# Designing a minibinder for a viral glutaredoxin domain-containing protein

The target is a glutaredoxin domain-containing protein from a viral metagenome.

Target sequence: MEFEEPSKTVYTIYSKSGCTFCTKVKKLLQEKNYAFDMIDCDEYLLDDKEGFLEFIKDRAGKEYRTFPIVFRCGNFVGGFTETKKLIDIEEVFAGF

Starting binder: NEEEDKIFFRKYSKKFMILKNKIKNFSKNERKLVFEAFKEKIEKKEKNNQLREALFFLKFMMKIFKGFDPEFAKFLKEVYSKLLKRLNR

Co-folded model of the target and the binder:
Amino acid sequence: MEFEEPSKTVYTIYSKSGCTFCTKVKKLLQEKNYAFDMIDCDEYLLDDKEGFLEFIKDRAGKEYRTFPIVFRCGNFVGGFTETKKLIDIEEVFAGF
Amino acid sequence: NEEEDKIFFRKYSKKFMILKNKIKNFSKNERKLVFEAFKEKIEKKEKNNQLREALFFLKFMMKIFKGFDPEFAKFLKEVYSKLLKRLNR
Repeated sequence: MEFEEPSKTVYTIYSKSGCTFCTKVKKLLQEKNYAFDMIDCDEYLLDDKEGFLEFIKDRAGKEYRTFPIVFRCGNFVGGFTETKKLIDIEEVFAGF
Repeated sequence: NEEEDKIFFRKYSKKFMILKNKIKNFSKNERKLVFEAFKEKIEKKEKNNQLREALFFLKFMMKIFKGFDPEFAKFLKEVYSKLLKRLNR
């Protein structure tokens, strides 16, 4: 099964249905005006869950099985907590 | 010139102190994400020919990463040298 690659130029949110923190990270990026792609993983998880998680592991450099799965310009960030930490840092740079 | 450096220092020194304090407890992977974000901002300044501002920020970021990630500081020093030559042409 083919999985959509994370964007090399914006944030990417891999999400699934019923994921409260997927919604929260989307809102965080929207509120701070960060461009992002959102990838719905429901079909990936139904059709080839272990293949999808291996695809993520290869790109994150470690096993990561919880949602959301966030990348920034192709670099693995983590979930909501890690994304918020990074956004807080980027906000220090906002006037730069 | 020195007046522009003083203006940049006044404008940004507090922000760089906040940054240093926030990242002192970050993991190496988290600091790498910060480094990559800063590289993008410097590249944008370079493309816009804002070399003096870029050089100023490079000095601050070299100091920050020297204490945490010397390899990032070394990369920033190489960029600094290149941009300084361009400014002095």

All structures and outcomes here are computed predictions, and none has been tested in the laboratory.

## Around the target's C-terminal tail

What happens when the binder's second helix takes R31Q and K41R? The calculation disfavors the pair. Position 31 has no lasting target contact in either form. Arg41 trades the lysine's contact with target Phe96 for one with Phe93 and hydrogen bonds to the backbone of both, while binder Val34 loses Phe93. New hydrogen bonds evidently do not guarantee improvement.

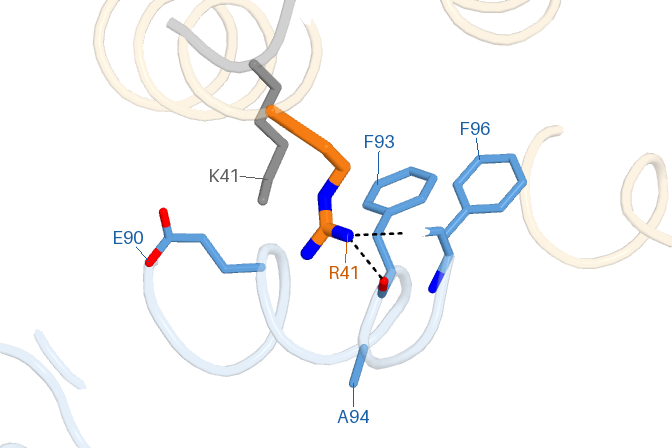
K41R beside target Glu90, Phe93, Ala94 and Phe96, with the old side chain gray, the new one orange and target residues blue. In every panel, a dashed line is a polar contact in that particular model; the description keeps to bonds found in a majority of the models.

How does a candidate with Y12F, K22Q and F26W fare? It is strongly disfavored. In the binder's first helix, Phe12 still meets target Phe96, but Gln22 loses target Val92 and only grazes Ile89. In the following loop, Trp26 keeps target Ile89 but gives up Lys85. Thinner coverage of the target helix may be the cost.

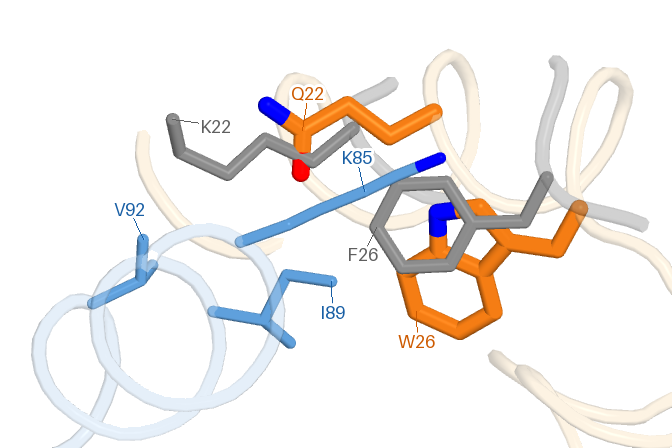
F26W and K22Q with target Lys85, Ile89 and Val92.

What about K15N, E30D and K41M? The calculation strongly disfavors them and cannot place the binder reliably. In the incumbent, still the starting design, Lys15 brushes target Val92 and Gly95, Glu30 forms a salt bridge with target Lys85, and Lys41 touches target Phe96. A shorter aspartate might struggle to keep that bridge, though this is conjecture.

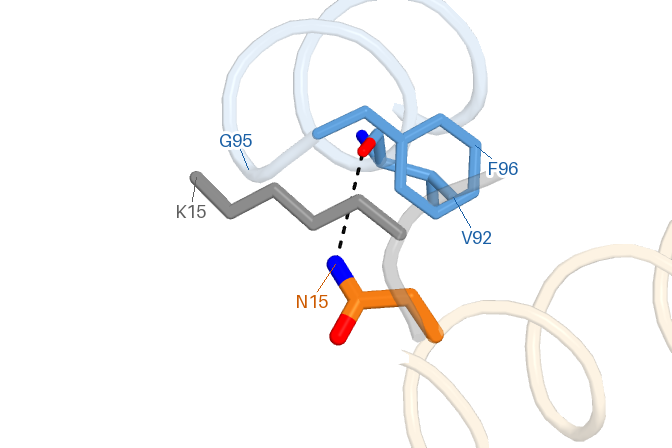
K15N with target Val92, Gly95 and Phe96.

## The surface by target Arg72 and Glu90

What do Y12M, E36Q and A37V do together? They are favored, and this candidate becomes the incumbent. Flexible Met12 reaches target Phe93 as well as Phe96. In the second helix, Val37 rests against target Arg72 and Glu90, which alanine hardly reached, while Gln36 skims target Asn75 as glutamate did. Binder Phe8 and Lys15 also gain contacts. Fuller packing is a plausible reason, though no single mutation can claim the credit.

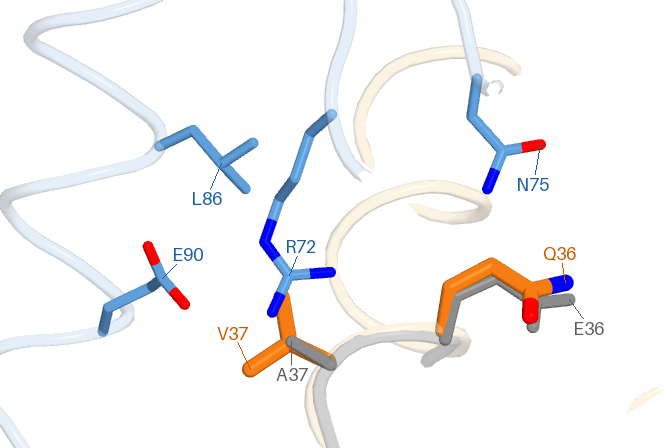
A37V and E36Q with target Arg72, Asn75, Leu86 and Glu90.

Suppose the incumbent takes M12Y, F16I and V37R? The result is strongly disfavored. Tyr12 and Ile16, in the first helix, both lose target Phe93. Arg37 makes a salt bridge with target Glu90 but brings its positive charge close to target Arg72, so repulsion may offset the attraction.

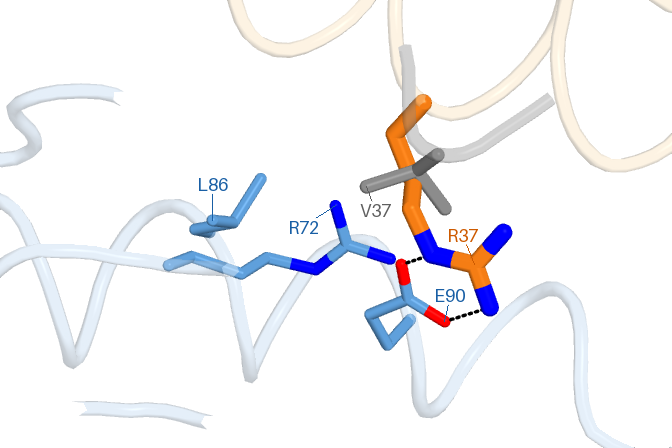
V37R with target Arg72, Leu86 and Glu90.

## Along the target's C-terminal helix

How does the calculation treat K15L, F26M and V37Y? It disfavors them. Leu15 retains the lysine's contacts with target Val92, Phe93 and Phe96, without its hydrogen bond to the Val92 backbone. Tyr37 hydrogen-bonds to the backbone of target Glu90 but leaves Arg72. Met26 loses target Lys85 and scarcely reaches Ile89, suggesting that it covers this spot less well than a phenyl ring.

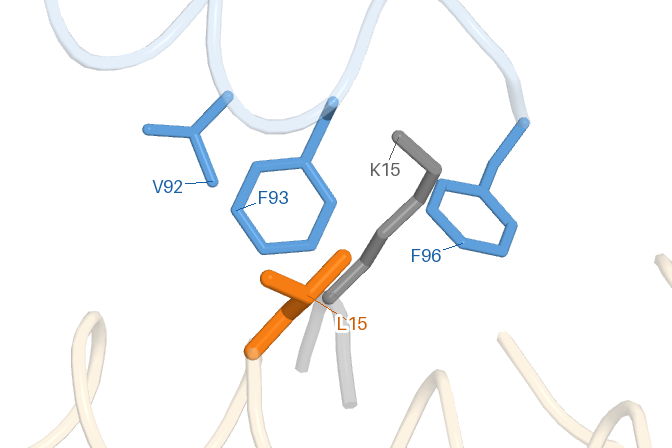
K15L with target Val92, Phe93 and Phe96.

What of two hydrophobic swaps, I18L and F26I? This candidate is disfavored. Leu18, in the first helix, touches target Val92 just as isoleucine does. Ile26 loses target Lys85 and makes only glancing contact with Ile89. That makes position 26 the likelier cause, and suggests that its shape matters as well as its hydrophobicity.

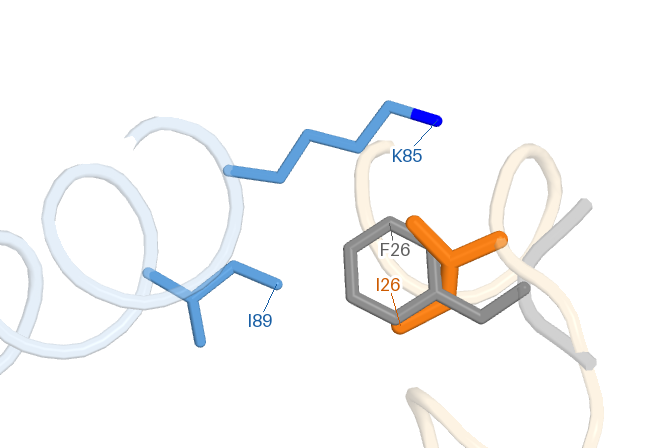
F26I with target Lys85 and Ile89.

Where do F26R and E40I lead? To a strongly disfavored candidate, with no dependable binding arrangement. Isoleucine cannot make the salt bridge that binder Glu40 forms with target Arg72, and Arg26 would put a positive charge near target Lys85. Either could be responsible.

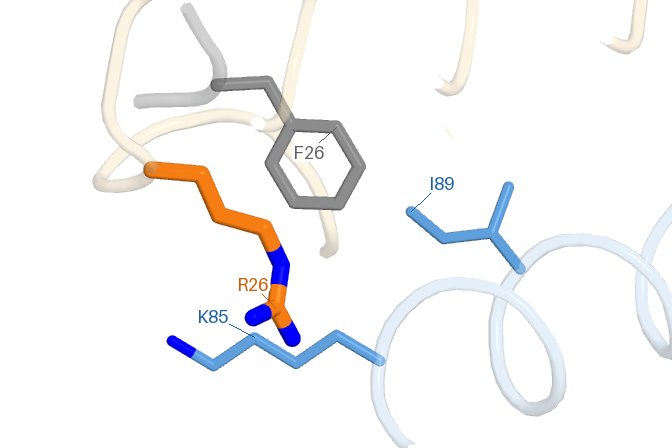
F26R with target Lys85 and Ile89.

## The target's strand and neighboring helix

What follows from L33R and F38M, both in the second helix? The calculation disfavors the combination. Leu33 lies against target Val77 and Leu86. Arg33 keeps Leu86 but exchanges Val77 for contact with target Phe76 and a hydrogen bond to its backbone. Met38 holds target Phe93 but loses Ile89, and binder Val37 leaves target Arg72. The polar gain perhaps fails to repay the lost packing.

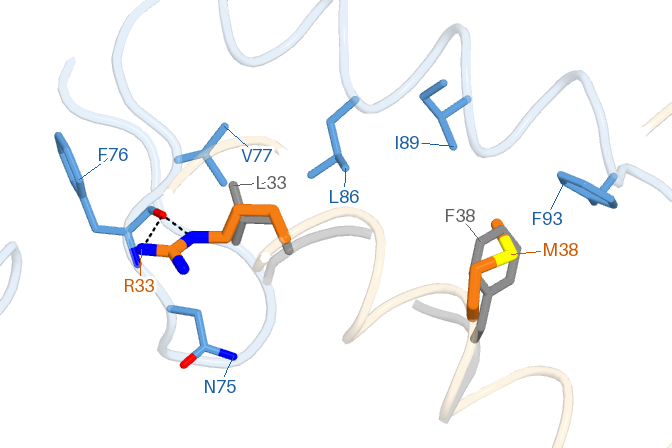
L33R and F38M with target Asn75, Phe76, Val77, Leu86, Ile89 and Phe93.

How do three aromatic replacements, L33Y, K45F and F57W, turn out? They are strongly disfavored, and the complex is too uncertain to interpret. In the incumbent, Leu33 meets target Val77 and Leu86, Lys45 meets Phe96, and third-helix Phe57 meets Phe93 and Phe96. Larger side chains may crowd these sites.

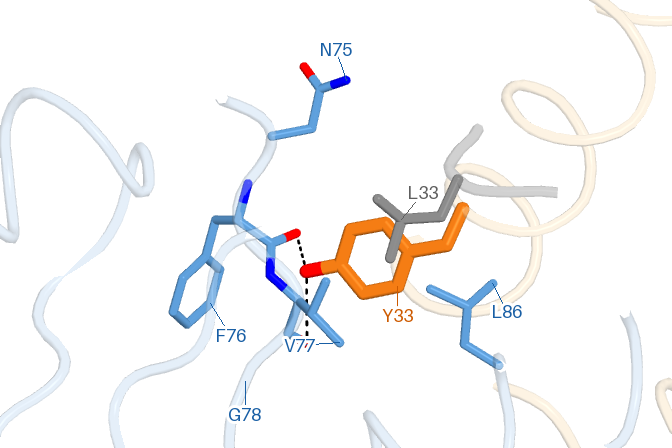
L33Y with target Asn75, Phe76, Val77, Gly78 and Leu86.

And I23R with L33I? The calculation strongly disfavors this pair, again without settling on a placement. Arg23 introduces charge where the first helix touches hydrophobic target Ile89. Ile33 matches leucine in size but branches nearer the backbone, which could alter its fit against target Val77 and Leu86.

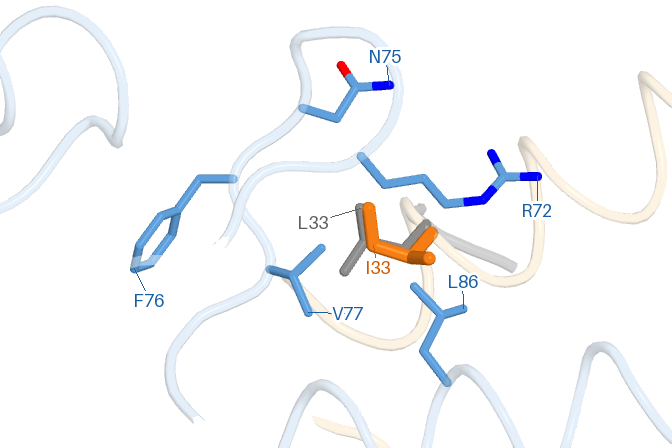
L33I with target Arg72, Asn75, Phe76, Val77 and Leu86.

## Around target Val92, Phe93 and Phe96

What is the effect of F8L, K22Q and V37T? The candidate is strongly disfavored. Each position gives up a target partner: Leu8, early in the first helix, loses Phe96, Gln22 loses Val92, and Thr37 loses Arg72. Binder Glu30 also sits near the like-charged target Glu82. These setbacks may add up.

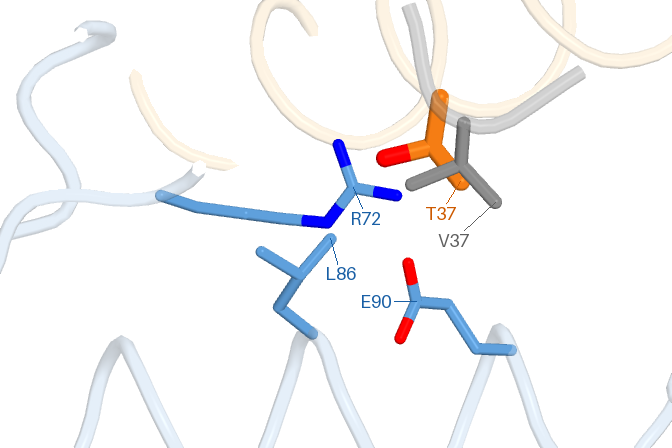
V37T with target Arg72, Leu86 and Glu90.

What comes of K15V, I23M and F38V? The calculation neither favors nor disfavors them, so the incumbent stays. Val15 keeps target Val92, Phe93 and Phe96 without the lysine's hydrogen bond, while Met23 and Val38 both lose target Ile89. Binder Val37 and Met61 pick up target Phe93, and binder Asn29 gains a hydrogen bond to the target's Phe76 backbone, possibly compensating.

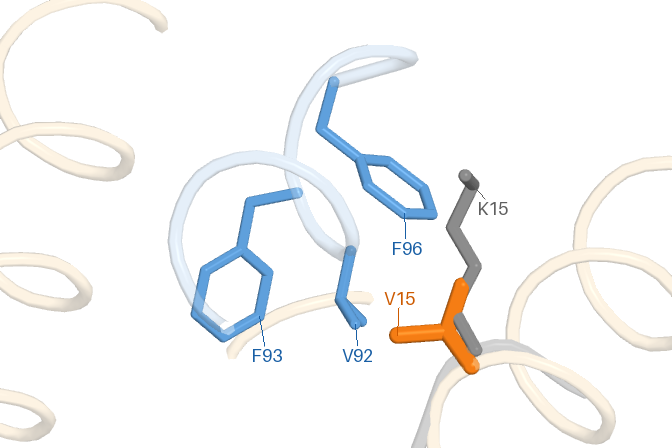
K15V with target Val92, Phe93 and Phe96.

How about K15P and K22R in the first helix? They come out about level, and the incumbent is retained. Proline often disrupts helices, yet Pro15 still meets target Val92, Phe93 and Phe96. Arg22 keeps target Ile89 but loses Val92, and the Asn29 hydrogen bond reappears. The hydrogen bond from binder Lys15 again seems dispensable.

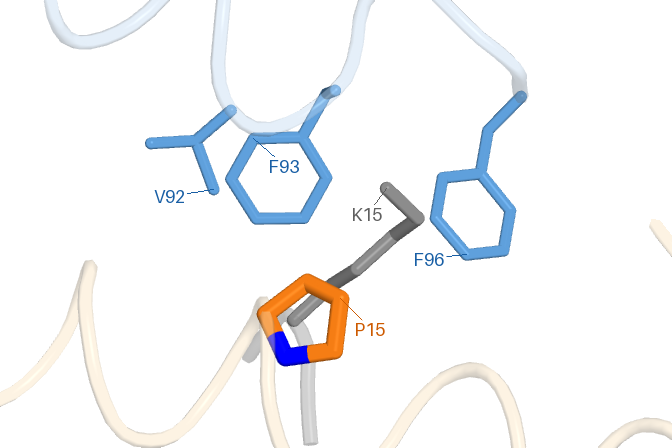
K15P with target Val92, Phe93 and Phe96.

What does the calculation make of F8M and K45R? It disfavors them. At the end of the second helix, Arg45 keeps its contact with target Phe96 and adds a hydrogen bond to that residue's backbone. Met8, like Leu8 earlier, loses Phe96, suggesting that an aromatic ring suits position 8.

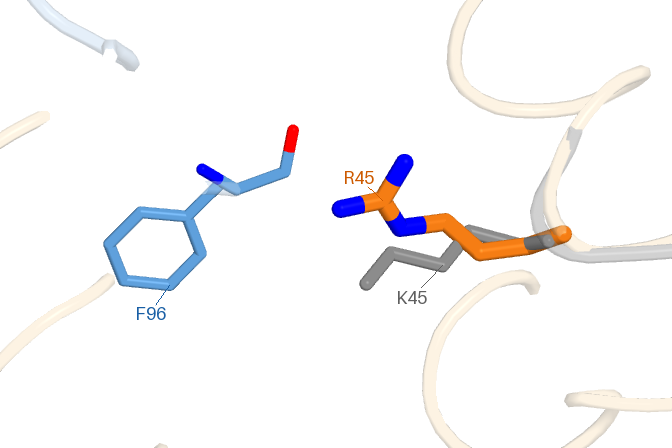
K45R with target Phe96.

What happens with two smaller side chains, F16S and L58A? The pair is favored, and this candidate becomes the incumbent. Ser16 only brushes target Phe93, which the phenylalanine lay against, and third-helix position 58 has no stable target contact before or after. Binder Lys11 gains target Phe96 and Met61 gains Phe93, while binder Leu33 loses Leu86 and Lys41 loses Phe93. The helices may settle differently, but these contacts do not clearly explain the result.

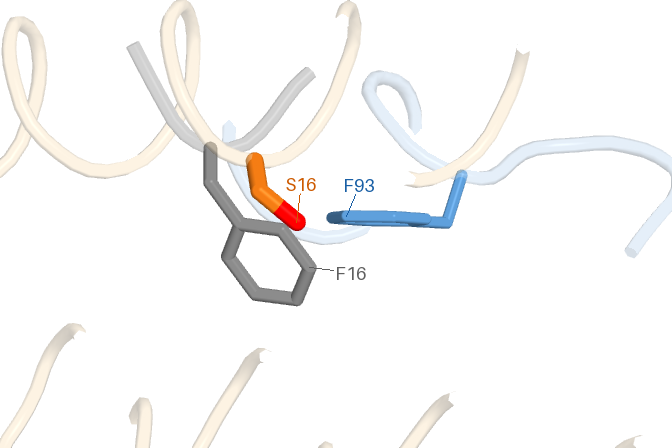
F16S with target Phe93.

## The interface as a whole

The best design carries Y12M, F16S, E36Q, A37V and L58A. The calculation strongly favors it over the start and models its interface with confidence.

Final binder: NEEEDKIFFRKMSKKSMILKNKIKNFSKNERKLVFQVFKEKIEKKEKNNQLREALFFAKFMMKIFKGFDPEFAKFLKEVYSKLLKRLNR

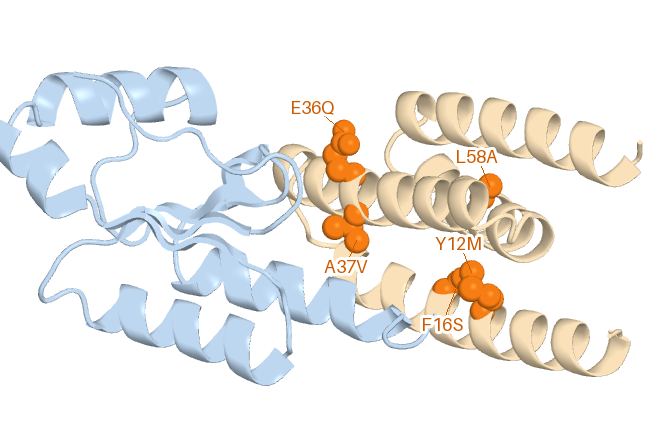
The final complex, with the target pale blue, the binder pale orange and side chains that differ from the start as orange spheres.

The predictions favor broad nonpolar coverage of target Ile89, Val92, Phe93 and Phe96. On the binder, aromatic Phe8 and Phe57 and flexible Met12 surround Phe96, with Met12, Phe57 and Met61 also meeting Phe93. Ile18, Leu19, Val34, Phe38 and the long side chain of Lys22 line the target helix. Position 15 touches Val92, Phe93 and Phe96 and can tolerate valine or proline in place of lysine.

Further along, the predictions favor binder Phe26 against target Lys85 and Ile89, Leu33 against Val77, and a compact, nonpolar Val37 among Arg72, Leu86 and Glu90. The best design also keeps two salt bridges, from binder Glu30 to target Lys85 and from binder Glu40 to target Arg72.

Every candidate that replaces binder Phe8, Phe26, Leu33 or Val37 is disfavored, although mutations always come in groups and individual blame remains an inference. The predictions argue against placing positive charge beside target Arg72 or Lys85, adding several bulky rings at once, or giving up packing to gain a hydrogen bond.